# Editing a minibinder against the putative phosphatase YcdX

Target, YcdX: MKILADTHTHCIASGHAYSTIQENIRAAAEKGLEFIALTDHAPAMKNTTSHAYFANLHVIDDALFGVRVLKGVELNITDFDGNIDLDEQLLSKLDISIASLHIPCIAPGTERENTRACIGAMENPWVDILGHPGDPRYPLDYEEIFNAARRTGTLLEINNASLVPGGFRAGSDENIKRILRMAMKEDAPVVVGSDAHFYTGIGDIYYVERLMEEVGFPDELVLNTNPESLLCALKRNKGEKRDENPLL

Starting binder: MTFVEGYHLAAKIYKIRNGLNPDGPELDEDVLFSDPQFREIFRAVLAEYADPAEADINEERLRLAFRE

The predicted pose of the binder on its target:
Amino acid sequence: MKILADTHTHCIASGHAYSTIQENIRAAAEKGLEFIALTDHAPAMKNTTSHAYFANLHVIDDALFGVRVLKGVELNITDFDGNIDLDEQLLSKLDISIASLHIPCIAPGTERENTRACIGAMENPWVDILGHPGDPRYPLDYEEIFNAARRTGTLLEINNASLVPGGFRAGSDENIKRILRMAMKEDAPVVVGSDAHFYTGIGDIYYVERLMEEVGFPDELVLNTNPESLLCALKRNKGEKRDENPLL
Amino acid sequence: MTFVEGYHLAAKIYKIRNGLNPDGPELDEDVLFSDPQFREIFRAVLAEYADPAEADINEERLRLAFRE
Repeated sequence: MKILADTHTHCIASGHAYSTIQENIRAAAEKGLEFIALTDHAPAMKNTTSHAYFANLHVIDDALFGVRVLKGVELNITDFDGNIDLDEQLLSKLDISIASLHIPCIAPGTERENTRACIGAMENPWVDILGHPGDPRYPLDYEEIFNAARRTGTLLEINNASLVPGGFRAGSDENIKRILRMAMKEDAPVVVGSDAHFYTGIGDIYYVERLMEEVGFPDELVLNTNPESLLCALKRNKGEKRDENPLL
Repeated sequence: MTFVEGYHLAAKIYKIRNGLNPDGPELDEDVLFSDPQFREIFRAVLAEYADPAEADINEERLRLAFRE
């Protein structure tokens, strides 16, 4: 499978990543990506970003080294109602958003509580992607998550970092296979992300690709293989008219 | 003290004990949750400062977080 877009990346602003934005964009160009999304952690994760960081992303070129640069965020889900840590005024100005469960921002709950948190976040019209579902530290009802994602138009992320052997999300592979089998059955697209914290990992989906080969998941259902389909599939972009985009 | 507040205090104590700036960048979850020192600090913080009525729930939260 050849991806042409990476929707989940981190730079030094995330506090535990080690590359500049420029290094990440250059790595995307070297991998032959058509776009990269800048999706650093939102402010509820301490010692990472501030609201001002996201308000000022417009100073970064919309394209560099022949790669389109999407201004985005990885939002933190902060409670079991699915509240997140940036407001609509700021989110509506970004290109792309991910919402994720992270231990620094929300305690693991019961399966019901965690499922409610994810669904609440997915009901937000400015949340495009549910980040790294499958983390066994947050038990989920995967059928309910899948059905809610389809109902809300939210994309489910298949996250490469969740599948790294011995990583902090170890055990995600069984849960992700459940998601992939439901997506195959319903002919529903998914998005993949590297979750790179250093530029050498940009566009790296090695573990995702191996898992998808194991289950026989078709490349055609991976939106990252068709960047324009991916952009049109983002919830915020649905209803965009074709004649309003002169470059297409 | 909530579980999340306990996490942040534990992360600050961990940074101090390891010669890092306690107000510095957030450490990667993989680093913290794989380190037995952080596990001990976090348990101790919750035992000392969290609501005793939540002790059983917080132990379950810790078990999930540390994949125990």

Every structure and effect on binding here is a computed prediction, presumably reasonable but never measured.

## 1. His8→Asn

The binder's His8, in helix 1, rests against target Lys46 and Pro104 and hydrogen-bonds to the Pro104 backbone. Should His8→Asn be made, recognition of the target is predicted to improve, so this mutant becomes the best design so far.

Asn8 only grazes those residues and loses the hydrogen bond. The contacts don't explain the gain, though a smaller side chain may fit more comfortably here.

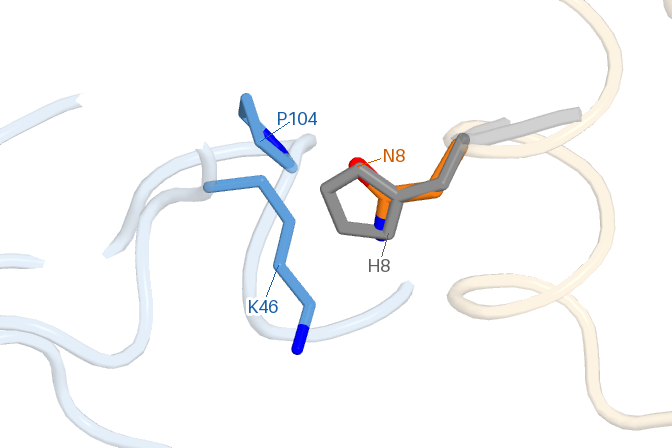
His8→Asn beside target Lys46 and Pro104, with the old side chain gray, the new one orange and target residues blue. In every panel, a dashed line is a polar contact in that particular model; the text goes by what most predictions agree on, which may be fewer bonds.

## 2. Val4→Leu, Glu29→Trp

Val4 in helix 1 sits against target Cys105 and Ile106, while Glu29 in helix 2 touches target Phe168 and forms a salt bridge with Arg137. Val4→Leu with Glu29→Trp likely makes a far looser binder than the best design so far, and both are dropped.

The model finds no reliable placement for this mutant. Tryptophan removes the charge pairing and adds considerable bulk, but leucine could also be crowding its site.

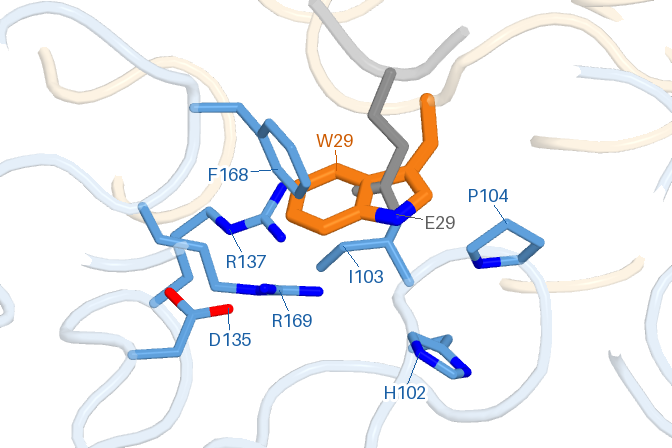
Glu29→Trp laid onto the earlier design's pose, near target Ile103, Pro104, Arg137 and Phe168.

## 3. Asp28→Asn, Leu64→Val, Arg67→Leu

Loop residue Asp28 brushes target His16, and Leu64 in helix 4 contacts target Pro108 and Pro139. Arg67, in the binder's tail, lies against target Arg137 and Phe168 and hydrogen-bonds to the Gly167 backbone. Checked in silico, the three edits look like a large downgrade, so none is kept.

Asn28 settles against His16, Val64 trades Pro139 for Arg137, and Leu67 retains only Arg137. The binder's Glu29 and Asp30 also lose interactions with Phe168. A weaker hold on that target loop may outweigh the new contacts binder Glu26 makes with Asn47 and Thr48.

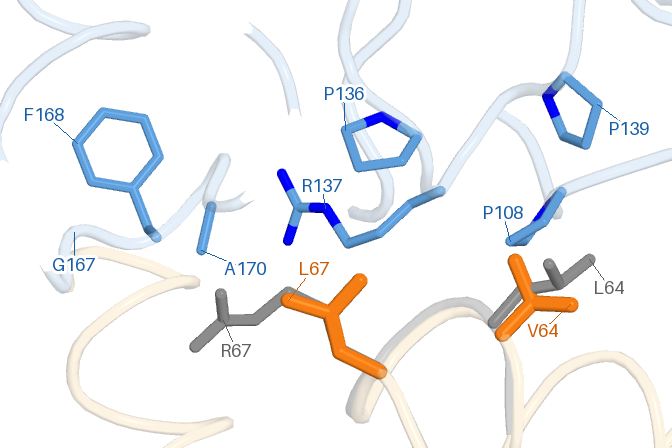
Arg67→Leu and Leu64→Val among target Pro108, Arg137, Pro139, Gly167 and Phe168.

## 4. Leu27→Val, Ala65→Met

Loop residue Leu27 skims target His16, and Ala65 in helix 4 lightly touches target Ile103, Pro108 and Arg137. Where Leu27→Val and Ala65→Met are made, predicted affinity falls sharply, and the mutant is set aside.

Val27 has no lasting target contact. Met65 presses against Ile103 and Arg137, but binder Leu64 leaves Pro108 and Pro139, and Arg67 leaves Arg137. The longer side chain may be pushing its neighbors away, although Val27 could share the blame.

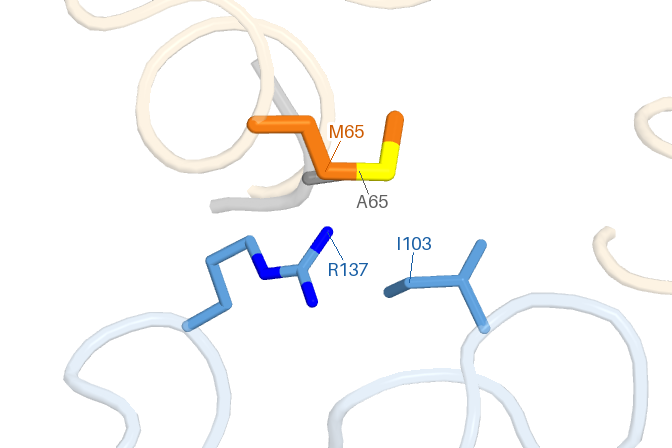
Ala65→Met beside target Ile103 and Arg137.

## 5. Phe3→Trp, Glu29→Ala, Asp30→Tyr

Phe3 in helix 1 covers target Ala107 and Pro108. In helix 2, Glu29 pairs with target Arg137, and both it and Asp30 touch Phe168, whose backbone Asp30 hydrogen-bonds. If these edits are applied, binding is expected to go far down, so they are discarded.

No dependable bound structure emerges. This is the second mutant to remove the Glu29 salt bridge and lose its pose, which is suggestive, but two bulky aromatic replacements confound the comparison.

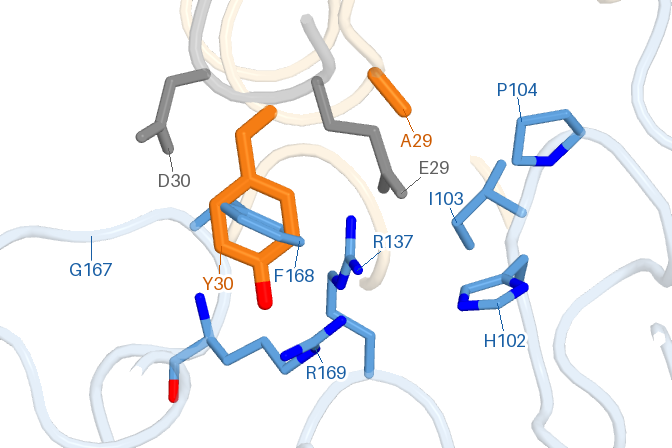
Asp30→Tyr and Glu29→Ala laid onto the earlier design's pose, near target Arg137, Gly167 and Phe168.

## 6. Glu26→Met, Ser34→Arg

Loop residue Glu26 touches target Met45, while Ser34 in helix 2 makes no consistent target contact. The mutant with Glu26→Met and Ser34→Arg probably binds better, by the model's estimate, and becomes the best design so far.

Met26 nestles among His16, Met45 and Thr48, and Arg34 hydrogen-bonds to the Gly166 backbone. The binder's Asp23 backbone also bonds to Asn47, though Glu29 slips off Phe168. Methionine is plausibly easier to bury than a carboxylate, and arginine has the reach serine lacks. Either or both could supply the gain.

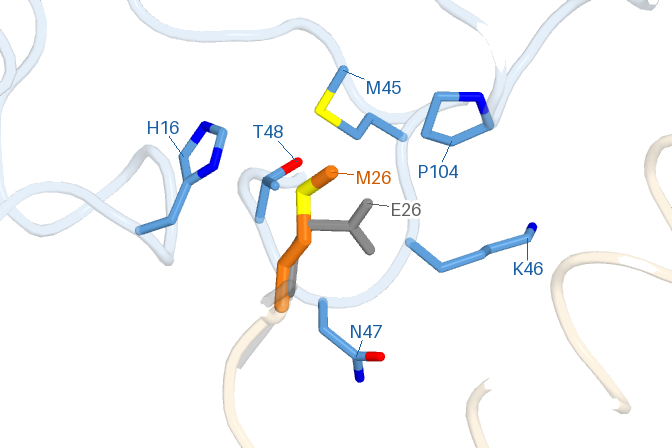
Glu26→Met near target His16, Met45, Asn47 and Thr48.

## 7. Tyr7→Phe, Asp30→Glu

Tyr7 in helix 1 lies on target Pro104, and Asp30 on target Phe168. Should Tyr7→Phe and Asp30→Glu be made, predicted recognition continues essentially unaltered, so the best design so far stands.

Each replacement keeps its partner. Elsewhere, binder Met26 picks up Asn47 and Leu64 lets go of Pro139. The tyrosine hydroxyl appears dispensable, presumably because the ring does the work against proline.

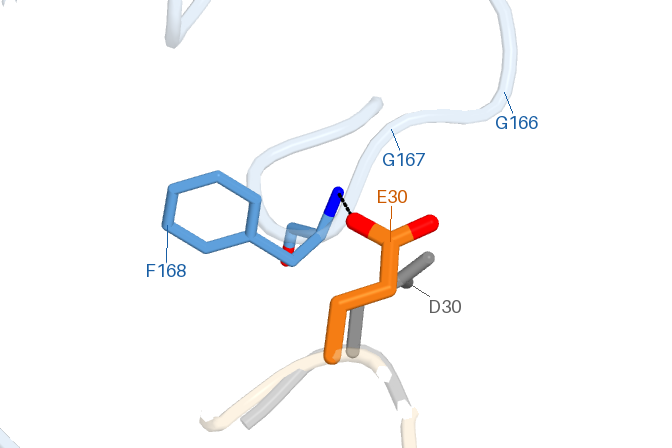
Asp30→Glu beside target Gly166, Gly167 and Phe168.

## 8. Lys15→Leu, Arg67→Asp

Lys15 in helix 1 just reaches target Asn47. Arg67 lies along target Arg137 and now hydrogen-bonds to the Ala170 backbone. Lys15→Leu with Arg67→Asp likely makes the binder much looser in the model, and neither is retained.

Both new residues lack stable target contacts, and binder Leu64 loses Pro108. Aspartate might seem a natural partner for Arg137, yet no salt bridge appears. It is short and cannot donate a hydrogen bond as arginine does, which may explain the loss, though Leu15 may contribute.

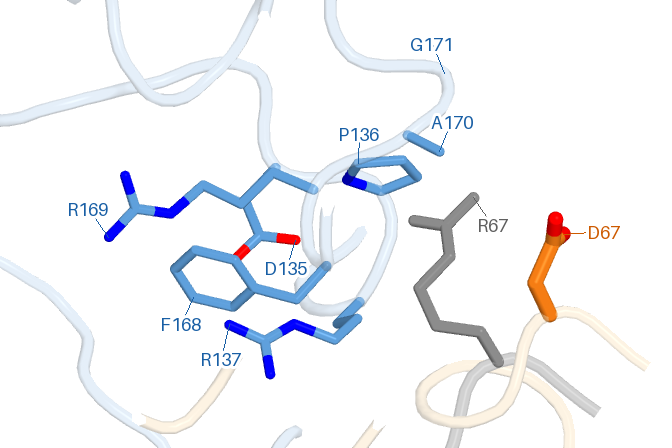
Arg67→Asp near target Arg137, Phe168 and Ala170.

## 9. Asp30→Glu

This mutant changes only Asp30, the helix 2 residue against target Phe168. Checked in silico, Asp30→Glu looks like a wash and is not adopted here.

Glu30 keeps that contact and adds a hydrogen bond to the Phe168 backbone. Either acid seems to suit the site, and an extra modelled bond need not bring a benefit.

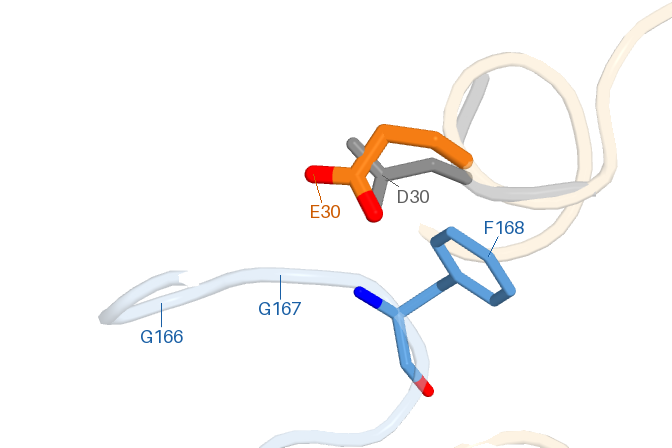
Asp30→Glu alone, next to target Gly166, Gly167 and Phe168.

## 10. Asn8→Gln, Lys15→Ala, Met26→Ser

Asn8 grazes target Lys46 and Pro104, Lys15 grazes Asn47, and Met26 sits among His16, Met45 and Thr48. Where these three edits are made, computed affinity slips, and the best design so far stays.

Gln8 contacts Lys46 and bonds to the Pro104 backbone, as histidine did, while Ala15 loses touch with the target. Ser26 hydrogen-bonds to His16 and, backbone to backbone, to Asn47, but abandons Met45 and Thr48. Binder Asp23 loses its Asn47 bond. The added polar contacts may not repay the lost methionine packing, though no edit is isolated.

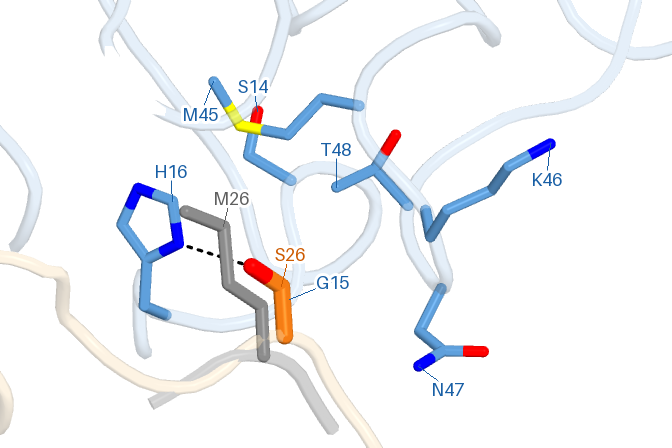
Met26→Ser near target Gly15, His16, Met45, Asn47 and Thr48.

## 11. Tyr7→Phe, Asp28→Ser, Asp30→Glu

Tyr7 rests on target Pro104, Asp30 rests on Phe168, and loop residue Asp28 only brushes His16. If all three edits are applied, predicted binding goes up, making this the best design so far.

Phe7 and Glu30 keep the same partners, while Ser28 tucks against His16. The binder's Met26 backbone now hydrogen-bonds to His16, and Asn8 meets Lys46. Since the other two edits were neutral together in mutant 7, Asp28→Ser makes the difference, at least in their company. A small, uncharged residue probably lets the loop lie closer to the target.

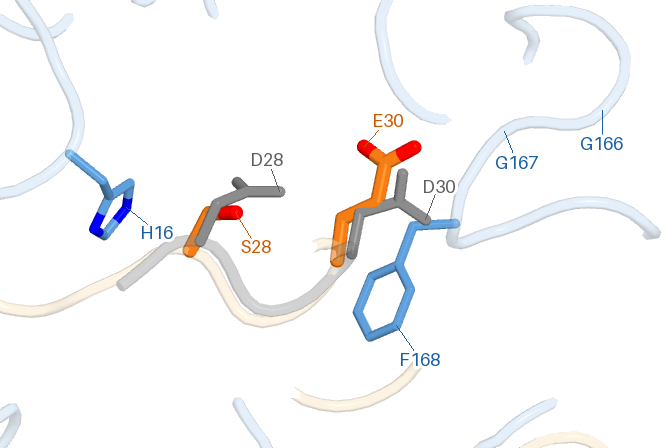
Asp30→Glu and Asp28→Ser with target His16, Gly166, Gly167 and Phe168.

## 12. Phe7→Met

Phe7 holds its ring against target Pro104. The Phe7→Met mutant probably binds far worse, according to the prediction, and is dropped.

The model can no longer place the binder with confidence. Tyrosine and phenylalanine both serve here, so hydrophobicity alone seems insufficient. A flat, rigid ring may be needed to seat the proline or to support the binder's own fold.

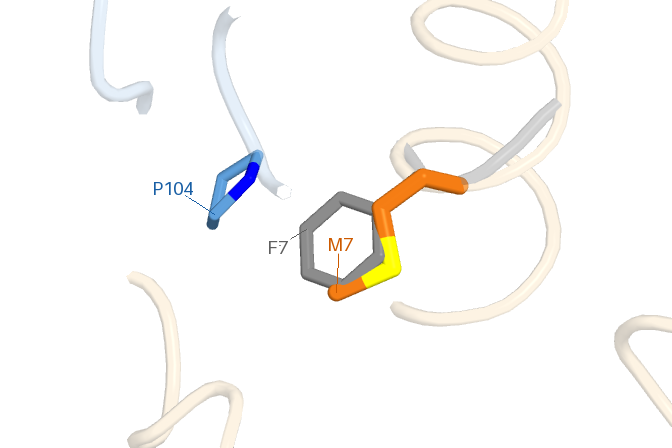
Phe7→Met laid onto the earlier design's pose, beside target Pro104.

## 13. Pro25→His, Arg61→Met

Loop residue Pro25 sits on target Gly15, and Arg61 in helix 4 lies across target Ala107 and Pro108. Should Pro25→His and Arg61→Met be made, recognition is expected to deteriorate badly, so neither goes forward.

The bound arrangement becomes uncertain, leaving no trustworthy contacts to inspect. Proline may shape the loop for its close approach to Gly15, but losing Arg61 could matter as much.

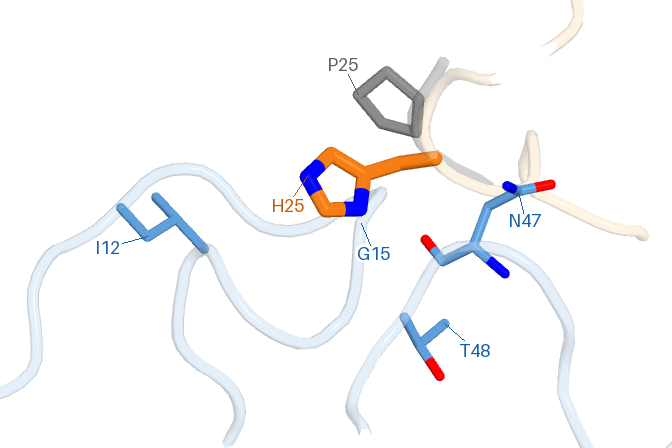
Pro25→His laid onto the earlier design's pose, near target Ile12, Gly15, Asn47 and Thr48.

## 14. Arg34→Pro, Arg61→Leu

Arg34 hydrogen-bonds to the backbones of target Gly166 and Gly167, while Arg61 spans Ala107 and Pro108. Arg34→Pro with Arg61→Leu likely yields a much looser binder in the model, and the pair is discarded.

Pro34 no longer engages the target, and Leu61 keeps only Pro108. Binder Phe3 also loses Pro108, and Met26 its backbone bonds to His16. Proline cannot donate hydrogen bonds and may distort helix 2, while leucine has less reach than arginine, so both are suspects.

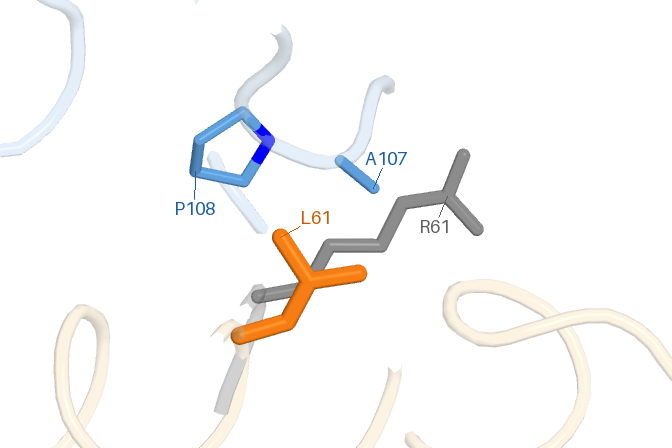
Arg61→Leu beside target Ala107 and Pro108.

## 15. Lys15→Ala, Leu64→Lys

Lys15 lightly touches target Asn47, and Leu64 leans on target Pro108. Checked in silico, Lys15→Ala with Leu64→Lys looks like a major downgrade and is not kept.

Ala15 makes no lasting contact. Lys64 touches Pro108 and Pro139 and bonds to the Gly109 backbone, but binder Asn8 loses Lys46, and Asp23 and Met26 lose interactions with Asn47. Burying a charge beside prolines may be costly. However, every mutant that replaces Lys15 fares worse, so that residue may matter more than its slight contact suggests.

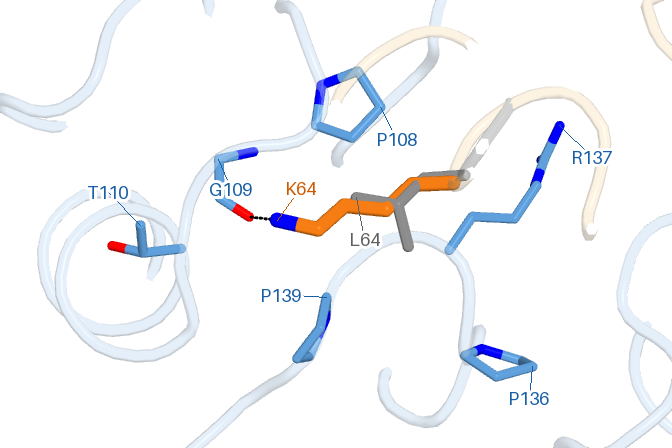
Leu64→Lys near target Pro108, Gly109, Arg137 and Pro139.

## What the predictions favor

The best design overall is mutant 11, which carries Tyr7→Phe, His8→Asn, Glu26→Met, Asp28→Ser, Asp30→Glu and Ser34→Arg. It is predicted to bind far better than the starting binder, with a confidently modelled interface.

Final binder: MTFVEGFNLAAKIYKIRNGLNPDGPMLSEEVLFRDPQFREIFRAVLAEYADPAEADINEERLRLAFRE

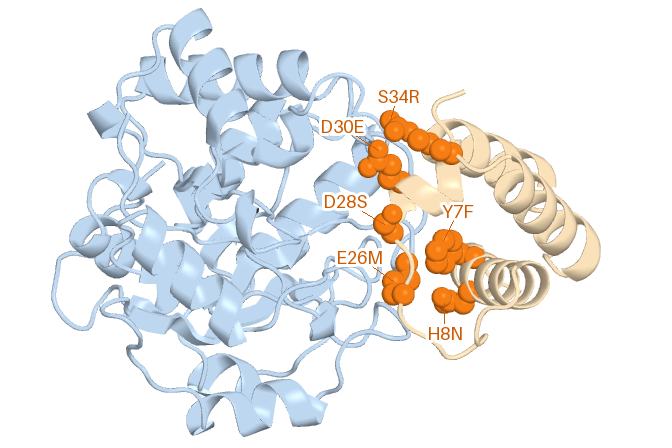
The whole final complex, with the target pale blue, the binder pale orange and side chains that differ from the start as orange spheres.

The target mostly offers loops, and the predictions favor covering its Ile103–Pro108 stretch with largely nonpolar surface. Binder Phe3, Val4, Phe33, Leu64, Ala65 and the long side chain of Arg61 do this, together with an aromatic ring at position 7. Asparagine is preferred to histidine at position 8.

Against target Gly15, His16 and Met45–Thr48, they favor a close-fitting binder loop with Pro25, an uncharged, packable Met26 and a small Ser28, secured by backbone hydrogen bonds. Around target Arg137 and Gly166–Ala170, they favor the Glu29 salt bridge, either acid at position 30, and arginines at 34 and 67 long enough to reach the target's backbone.

The clearest thing to avoid is replacing the ring at position 7 with methionine. Losing Glu29, Pro25, Lys15 or the interface arginines, putting proline in helix 2, charging position 64 and enlarging position 65 also look risky, though each was tried only alongside other edits. Extra contacts alone are a poor guide, since several mutants gain them locally while giving up others across the interface.